# Designing a minibinder against a Pyrenophora A/B barrel protein

The binder covered a helical stretch of the target rich in charged side chains, along with the loop after it and a phenylalanine on a nearby strand. The target was a stress-response A/B barrel domain-containing protein from Pyrenophora, and the binder was an 81-residue helical miniprotein. All structures and binding outcomes here were computed predictions, with nothing measured at the bench.

Target sequence: MPKIMRLTLFKLPDQELVKSAIEMYNTLAQDAKKDGKQYIKLSQANAAHEDDRNQGYTLMARCIFESLDDMNYYDKEDEAHLKIKSQFKDKATAPPLVLYTDYHGP

Starting binder: NLDRTVPLPVAERVFREAARDPSVSALADSLRSLEWWDPGPYTARQFLRAFRVIMEADGVPPARARRIVRRARRLLRRELR

Each trial changed the baseline, meaning the best binder so far, and was compared with it.

## Helices 2 and 3

In trial 1, with W37→Y in helix 2, predicted binding stayed about the same. The tryptophan had packed against target F10, K85, F88 and P96. Tyrosine traded K85 for A92 and hydrogen-bonded to the F88 backbone, while binder S33 and A57 lost contacts. Either aromatic ring seemed to suit this largely hydrophobic patch, and the baseline stood.

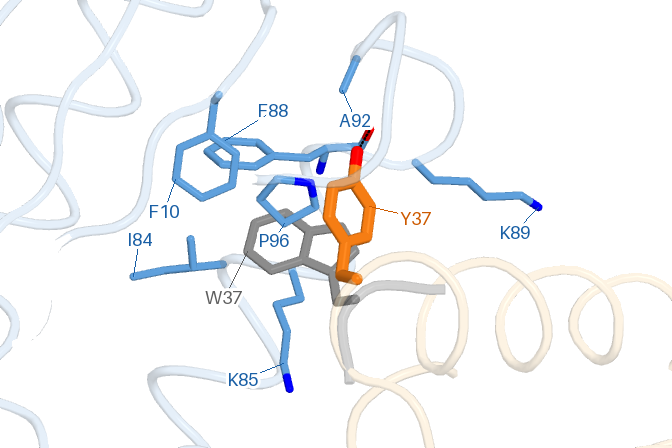
W37→Y near target F10, F88 and P96, with the old side chain gray, the new one orange and target residues blue. These views use one predicted model apiece and draw its polar contacts as dashes; the text counts only contacts that most of the models share.

Trial 2 paired S33→A in helix 2 with A57→G in helix 3, and the computed call was no real difference. A33 still touched target K89 but lacked serine's hydrogen bond to the K85 backbone, and G57 lost its contact with target K83. Both contacts looked dispensable, though neither substitution was kept.

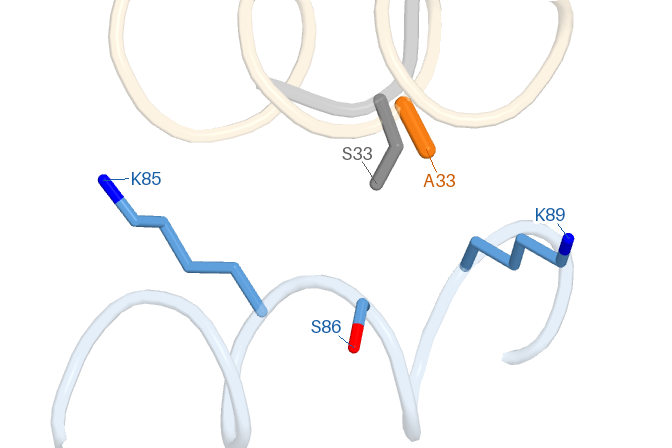
S33→A beside target K85, S86 and K89.

Trial 3 made V53→L in helix 3, and modelled binding worsened sharply. Valine had nestled among target E79, L82 and K83, whereas the variant could not be placed reliably. Leucine may have been too long for that space.

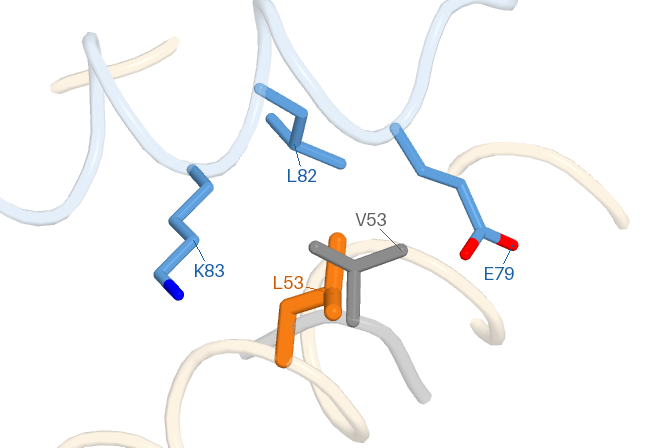
V53→L among target E79, L82 and K83.

With L34→R in helix 2 and R52→Q in helix 3, trial 4 was predicted to bind less well. L34 had packed on target L82 and K85, and R52 had formed a salt bridge with target E79. No dependable pose emerged. Putting a positive charge near K85 or removing one opposite E79 could each have hurt.

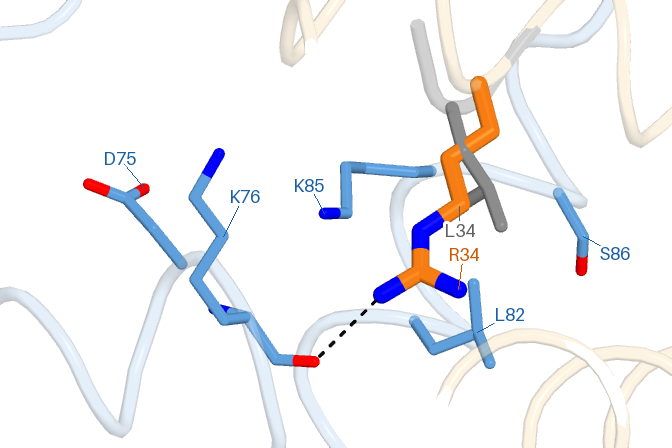
L34→R near target L82 and K85.

Trial 5 combined R52→Q with A57→Y, and the prediction was weaker binding. Again the placement was uncertain. Glutamine could not supply the salt bridge to target E79, and tyrosine added bulk where alanine had met target K83. R52→Q was never tested alone, so its share of the loss remained unclear.

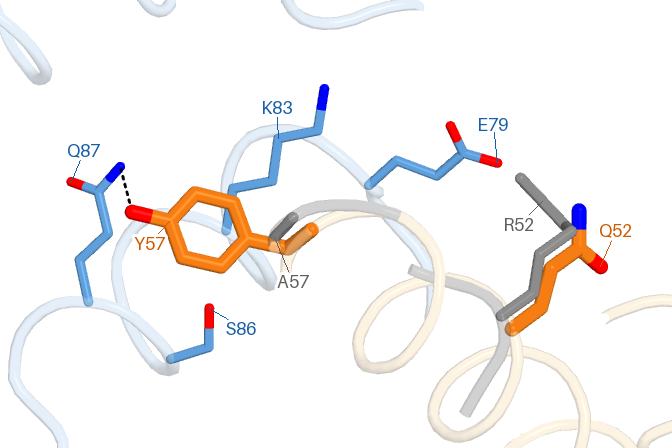
A57→Y and R52→Q with target E79, K83, S86 and Q87.

## The connecting loop and its flanking helices

Trial 6 tested D38→S in the loop between helices 2 and 3, and predicted binding improved. Aspartate had made a salt bridge with target K76 but also sat close to the like-charged target D75. Serine hydrogen-bonded to D75 and K85 instead, and the backbone hydrogen bond to K76 passed from binder P39 to P41. Relieving the repulsion apparently outweighed losing the salt bridge. This became the baseline.

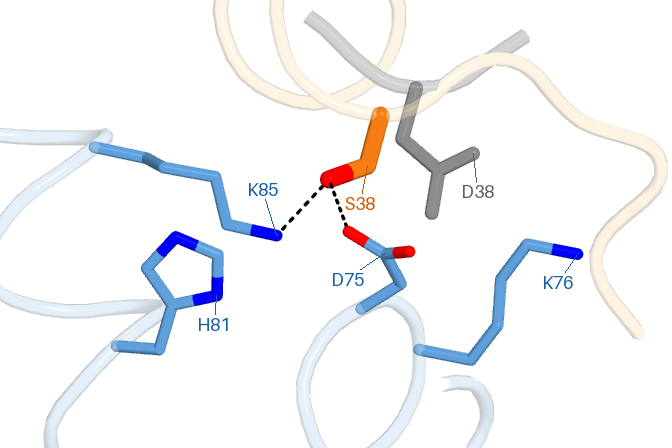
D38→S among target D75, K76 and K85.

For trial 7's A50→P variant, expected binding deteriorated badly. Proline packed on target L82, which alanine had only grazed, but neighboring binder R49 lost its packing and salt bridge with target E77. Proline lacks a backbone NH and probably distorted helix 3.

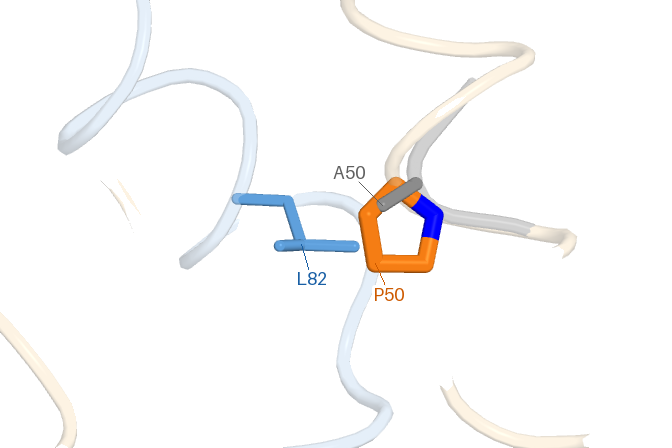
A50→P beside target L82.

Trial 8 joined S30→I in helix 2 with S38→I, and the computed call was worse. I30 gained packing on target S86 and K89, and I38 lay against target D75, K76 and K85, but the S38 hydrogen bonds were gone. Those bonds may have been worth more than added hydrophobic bulk on this charged surface, although the pair left the cause open.

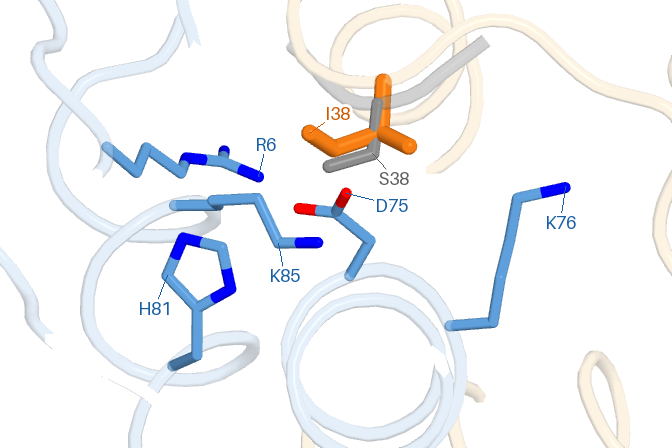
S38→I among target D75, K76 and K85.

Trial 9 made Q46→H in helix 3, and modelled binding weakened. Glutamine had packed on and hydrogen-bonded to target E77, while histidine merely brushed K76 and E77. Binder L34 also lost touch with target L82. The shorter, stiffer side chain presumably could not match the amide's reach.

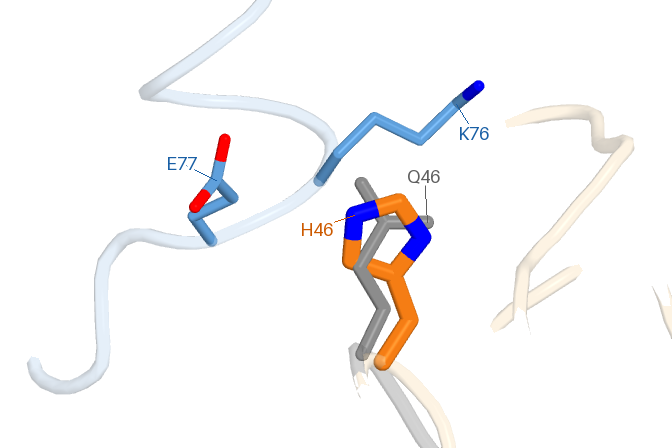
Q46→H near target K76 and E77.

When trial 10 retried W37→Y alongside S38, predicted binding was again essentially unchanged. Tyrosine kept all of tryptophan's packing partners and added a hydrogen bond to the backbone of target F88. That extra bond brought no clear benefit, so W37 stayed.

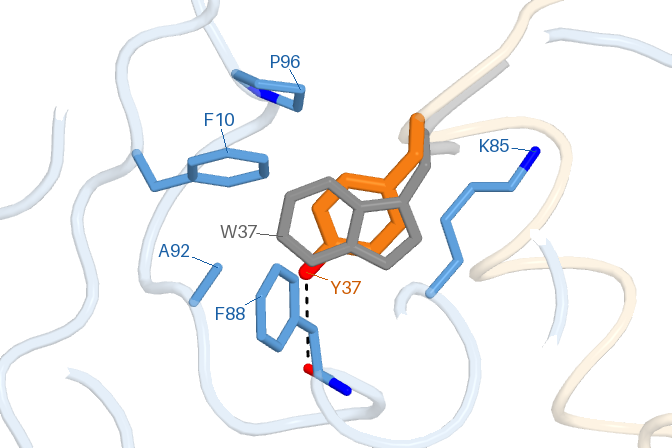
W37→Y with target F10, K85, F88, A92 and P96.

Trial 11 paired P39→L in the loop with V53→T, and the prediction was far worse, with no trustworthy pose. P39 had hardly reached target K76 but may have stiffened the loop. Threonine kept valine's shape while putting a hydroxyl into the site next to target L82. Either could have been responsible.

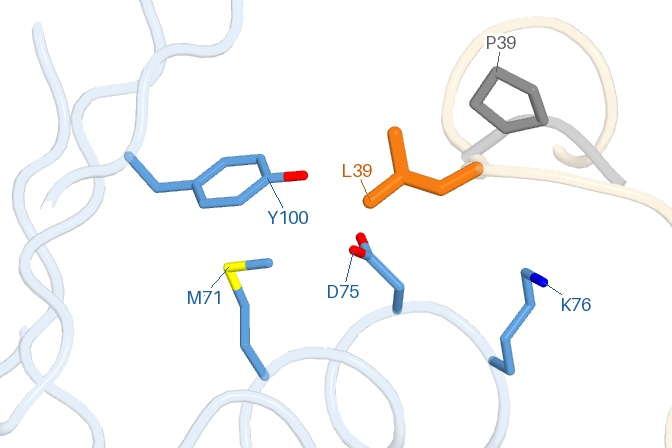
P39→L near target D75 and K76, with the variant laid onto the earlier design's pose.

Trial 12 changed two loop residues, G40→M and Y42→I, and computed binding fell steeply. Methionine packed on target K76, which glycine had only skimmed, but isoleucine lost tyrosine's contact there. Binder S38 also lost a hydrogen bond to target D75. Replacing the flexible glycine, the aromatic ring or both may have reshaped the loop.

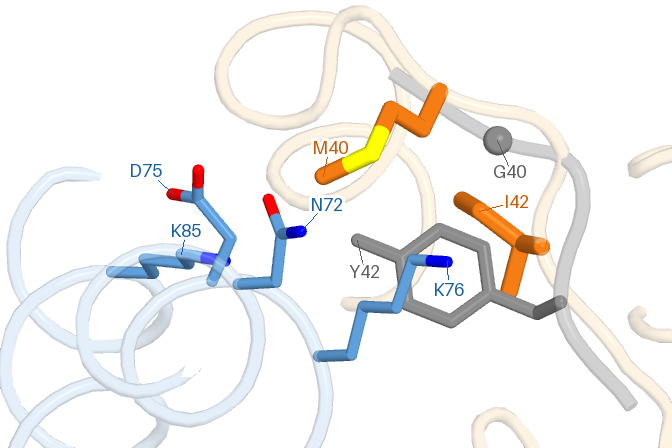
G40→M and Y42→I near target D75, K76 and K85.

## Around the target's L82 and K85

For the I54→Y variant in trial 13, predicted binding improved. From helix 3, tyrosine packed on target S86, which isoleucine had scarcely reached. Binder A50 settled against target L82, while L34 eased away from L82 and K85. The longer ring plausibly filled a gap at the interface, and it joined the baseline.

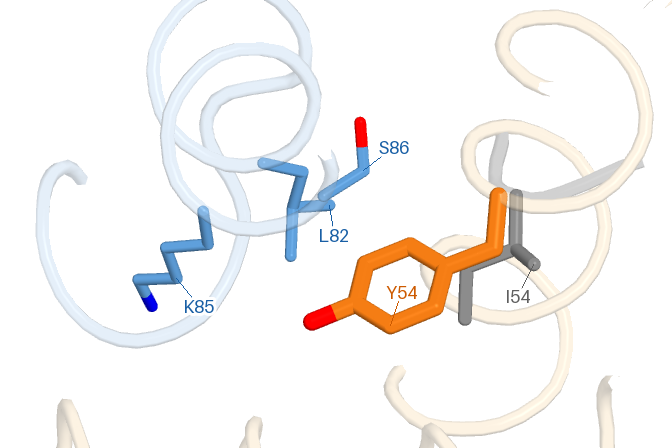
I54→Y near target L82, K85 and S86.

Trial 14 combined F15→V in helix 1 with W37→Y, and the computed call was better. Neither residue at position 15 made steady contact with the target. Y37 kept the same packing partners and hydrogen-bonded to the backbone of target K89. Since W37→Y alone had been neutral on earlier baselines, the gain could have come from that new bond, an indirect effect of V15, or both. Both substitutions were carried forward.

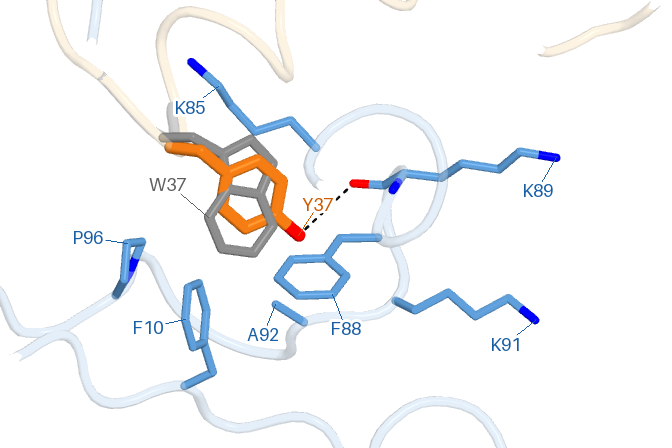
W37→Y with target F10, F88, K89, A92 and P96.

Trial 15 introduced S33→P and A50→R, and modelled binding worsened greatly. P33 lost serine's faint contact with target K89 and may have disturbed helix 2. R50 still packed on target L82 but brought positive charge close to target K85. Binder Y37 also lost its bond to the K89 backbone. Both substitutions were plausible culprits.

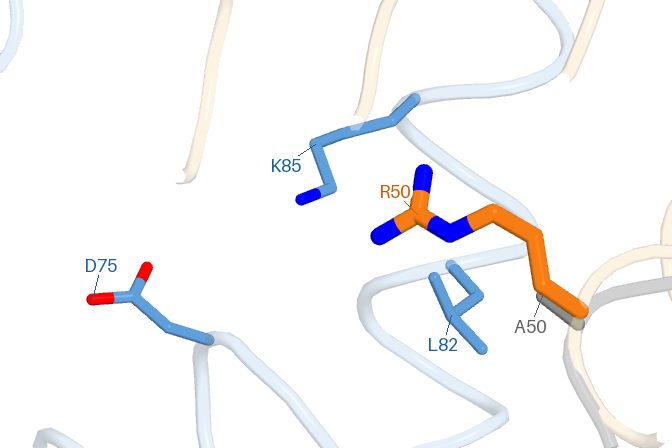
A50→R near target D75, L82 and K85.

With L34→A in trial 16, expected binding deteriorated severely. Leucine had by then only brushed target L82 and K85, and alanine made no steady contact. Binder Y37 lost its hold on target K89 and A92. Such light direct contacts did not explain so large a drop, but leucine may have braced helix 2 within the binder.

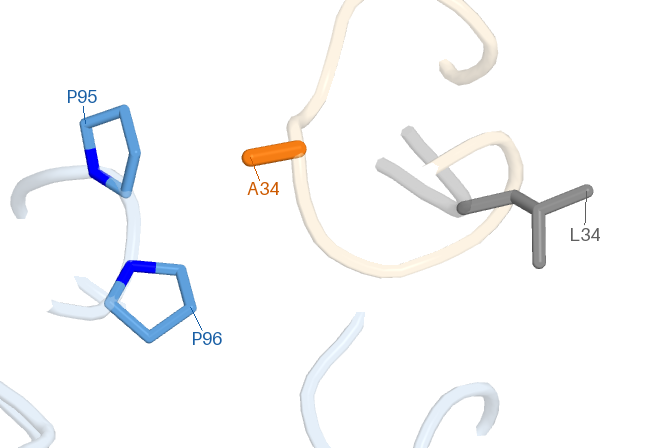
L34→A with target P95 and P96, the old binder laid onto the new pose.

Trial 17 made Y42→K, and the prediction was much weaker binding. Tyrosine had packed on target K76, while lysine made no lasting contact, perhaps repelled by the like charge. Binder S38 lost a hydrogen bond to target D75, and Y37 lost K89 and A92. As in trial 12, the ring may have been needed to organize the loop.

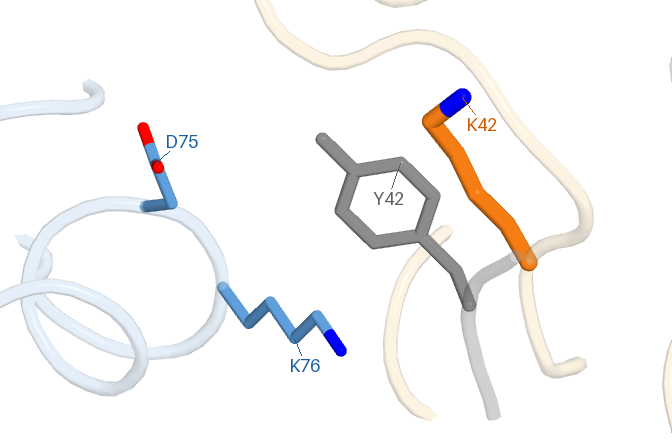
Y42→K near target D75 and K76.

## The interface as a whole

The best design came from trial 14 and carried F15→V, W37→Y, D38→S and I54→Y. It had a confidently modelled interface and was predicted to bind far better than the start.

Final binder: NLDRTVPLPVAERVVREAARDPSVSALADSLRSLEWYSPGPYTARQFLRAFRVYMEADGVPPARARRIVRRARRLLRRELR

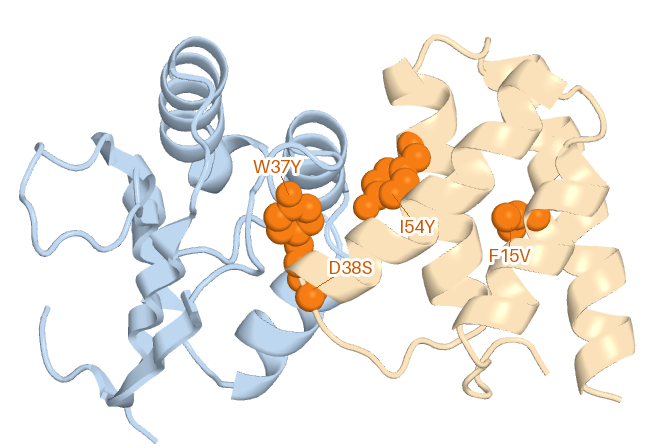
The final complex, with the target pale blue, the binder pale orange and side chains that differ from the start as orange spheres.

The predictions favored aromatic packing at one end of the site, with binder W36 on target A94 and P95, and tyrosine or tryptophan at binder 37 against target F10, F88 and P96. In the loop, they favored a small, neutral hydrogen-bonding residue at 38, between target D75 and K85, and tyrosine at 42 against target K76.

Along helix 3, the preferred design met target E77 and E79 with Q46, R49 and R52, set compact A50 and V53 against target L82, and reached target S86 with Y54. Binder L34 was worth keeping despite its light contact.

The predictions argued against an acid beside target D75, proline within helix 3, leucine at 53, histidine at 46 and alanine at 34. Positive charge facing target K76 or K85 also looked unfavorable, though the evidence at K85 came only from paired substitutions.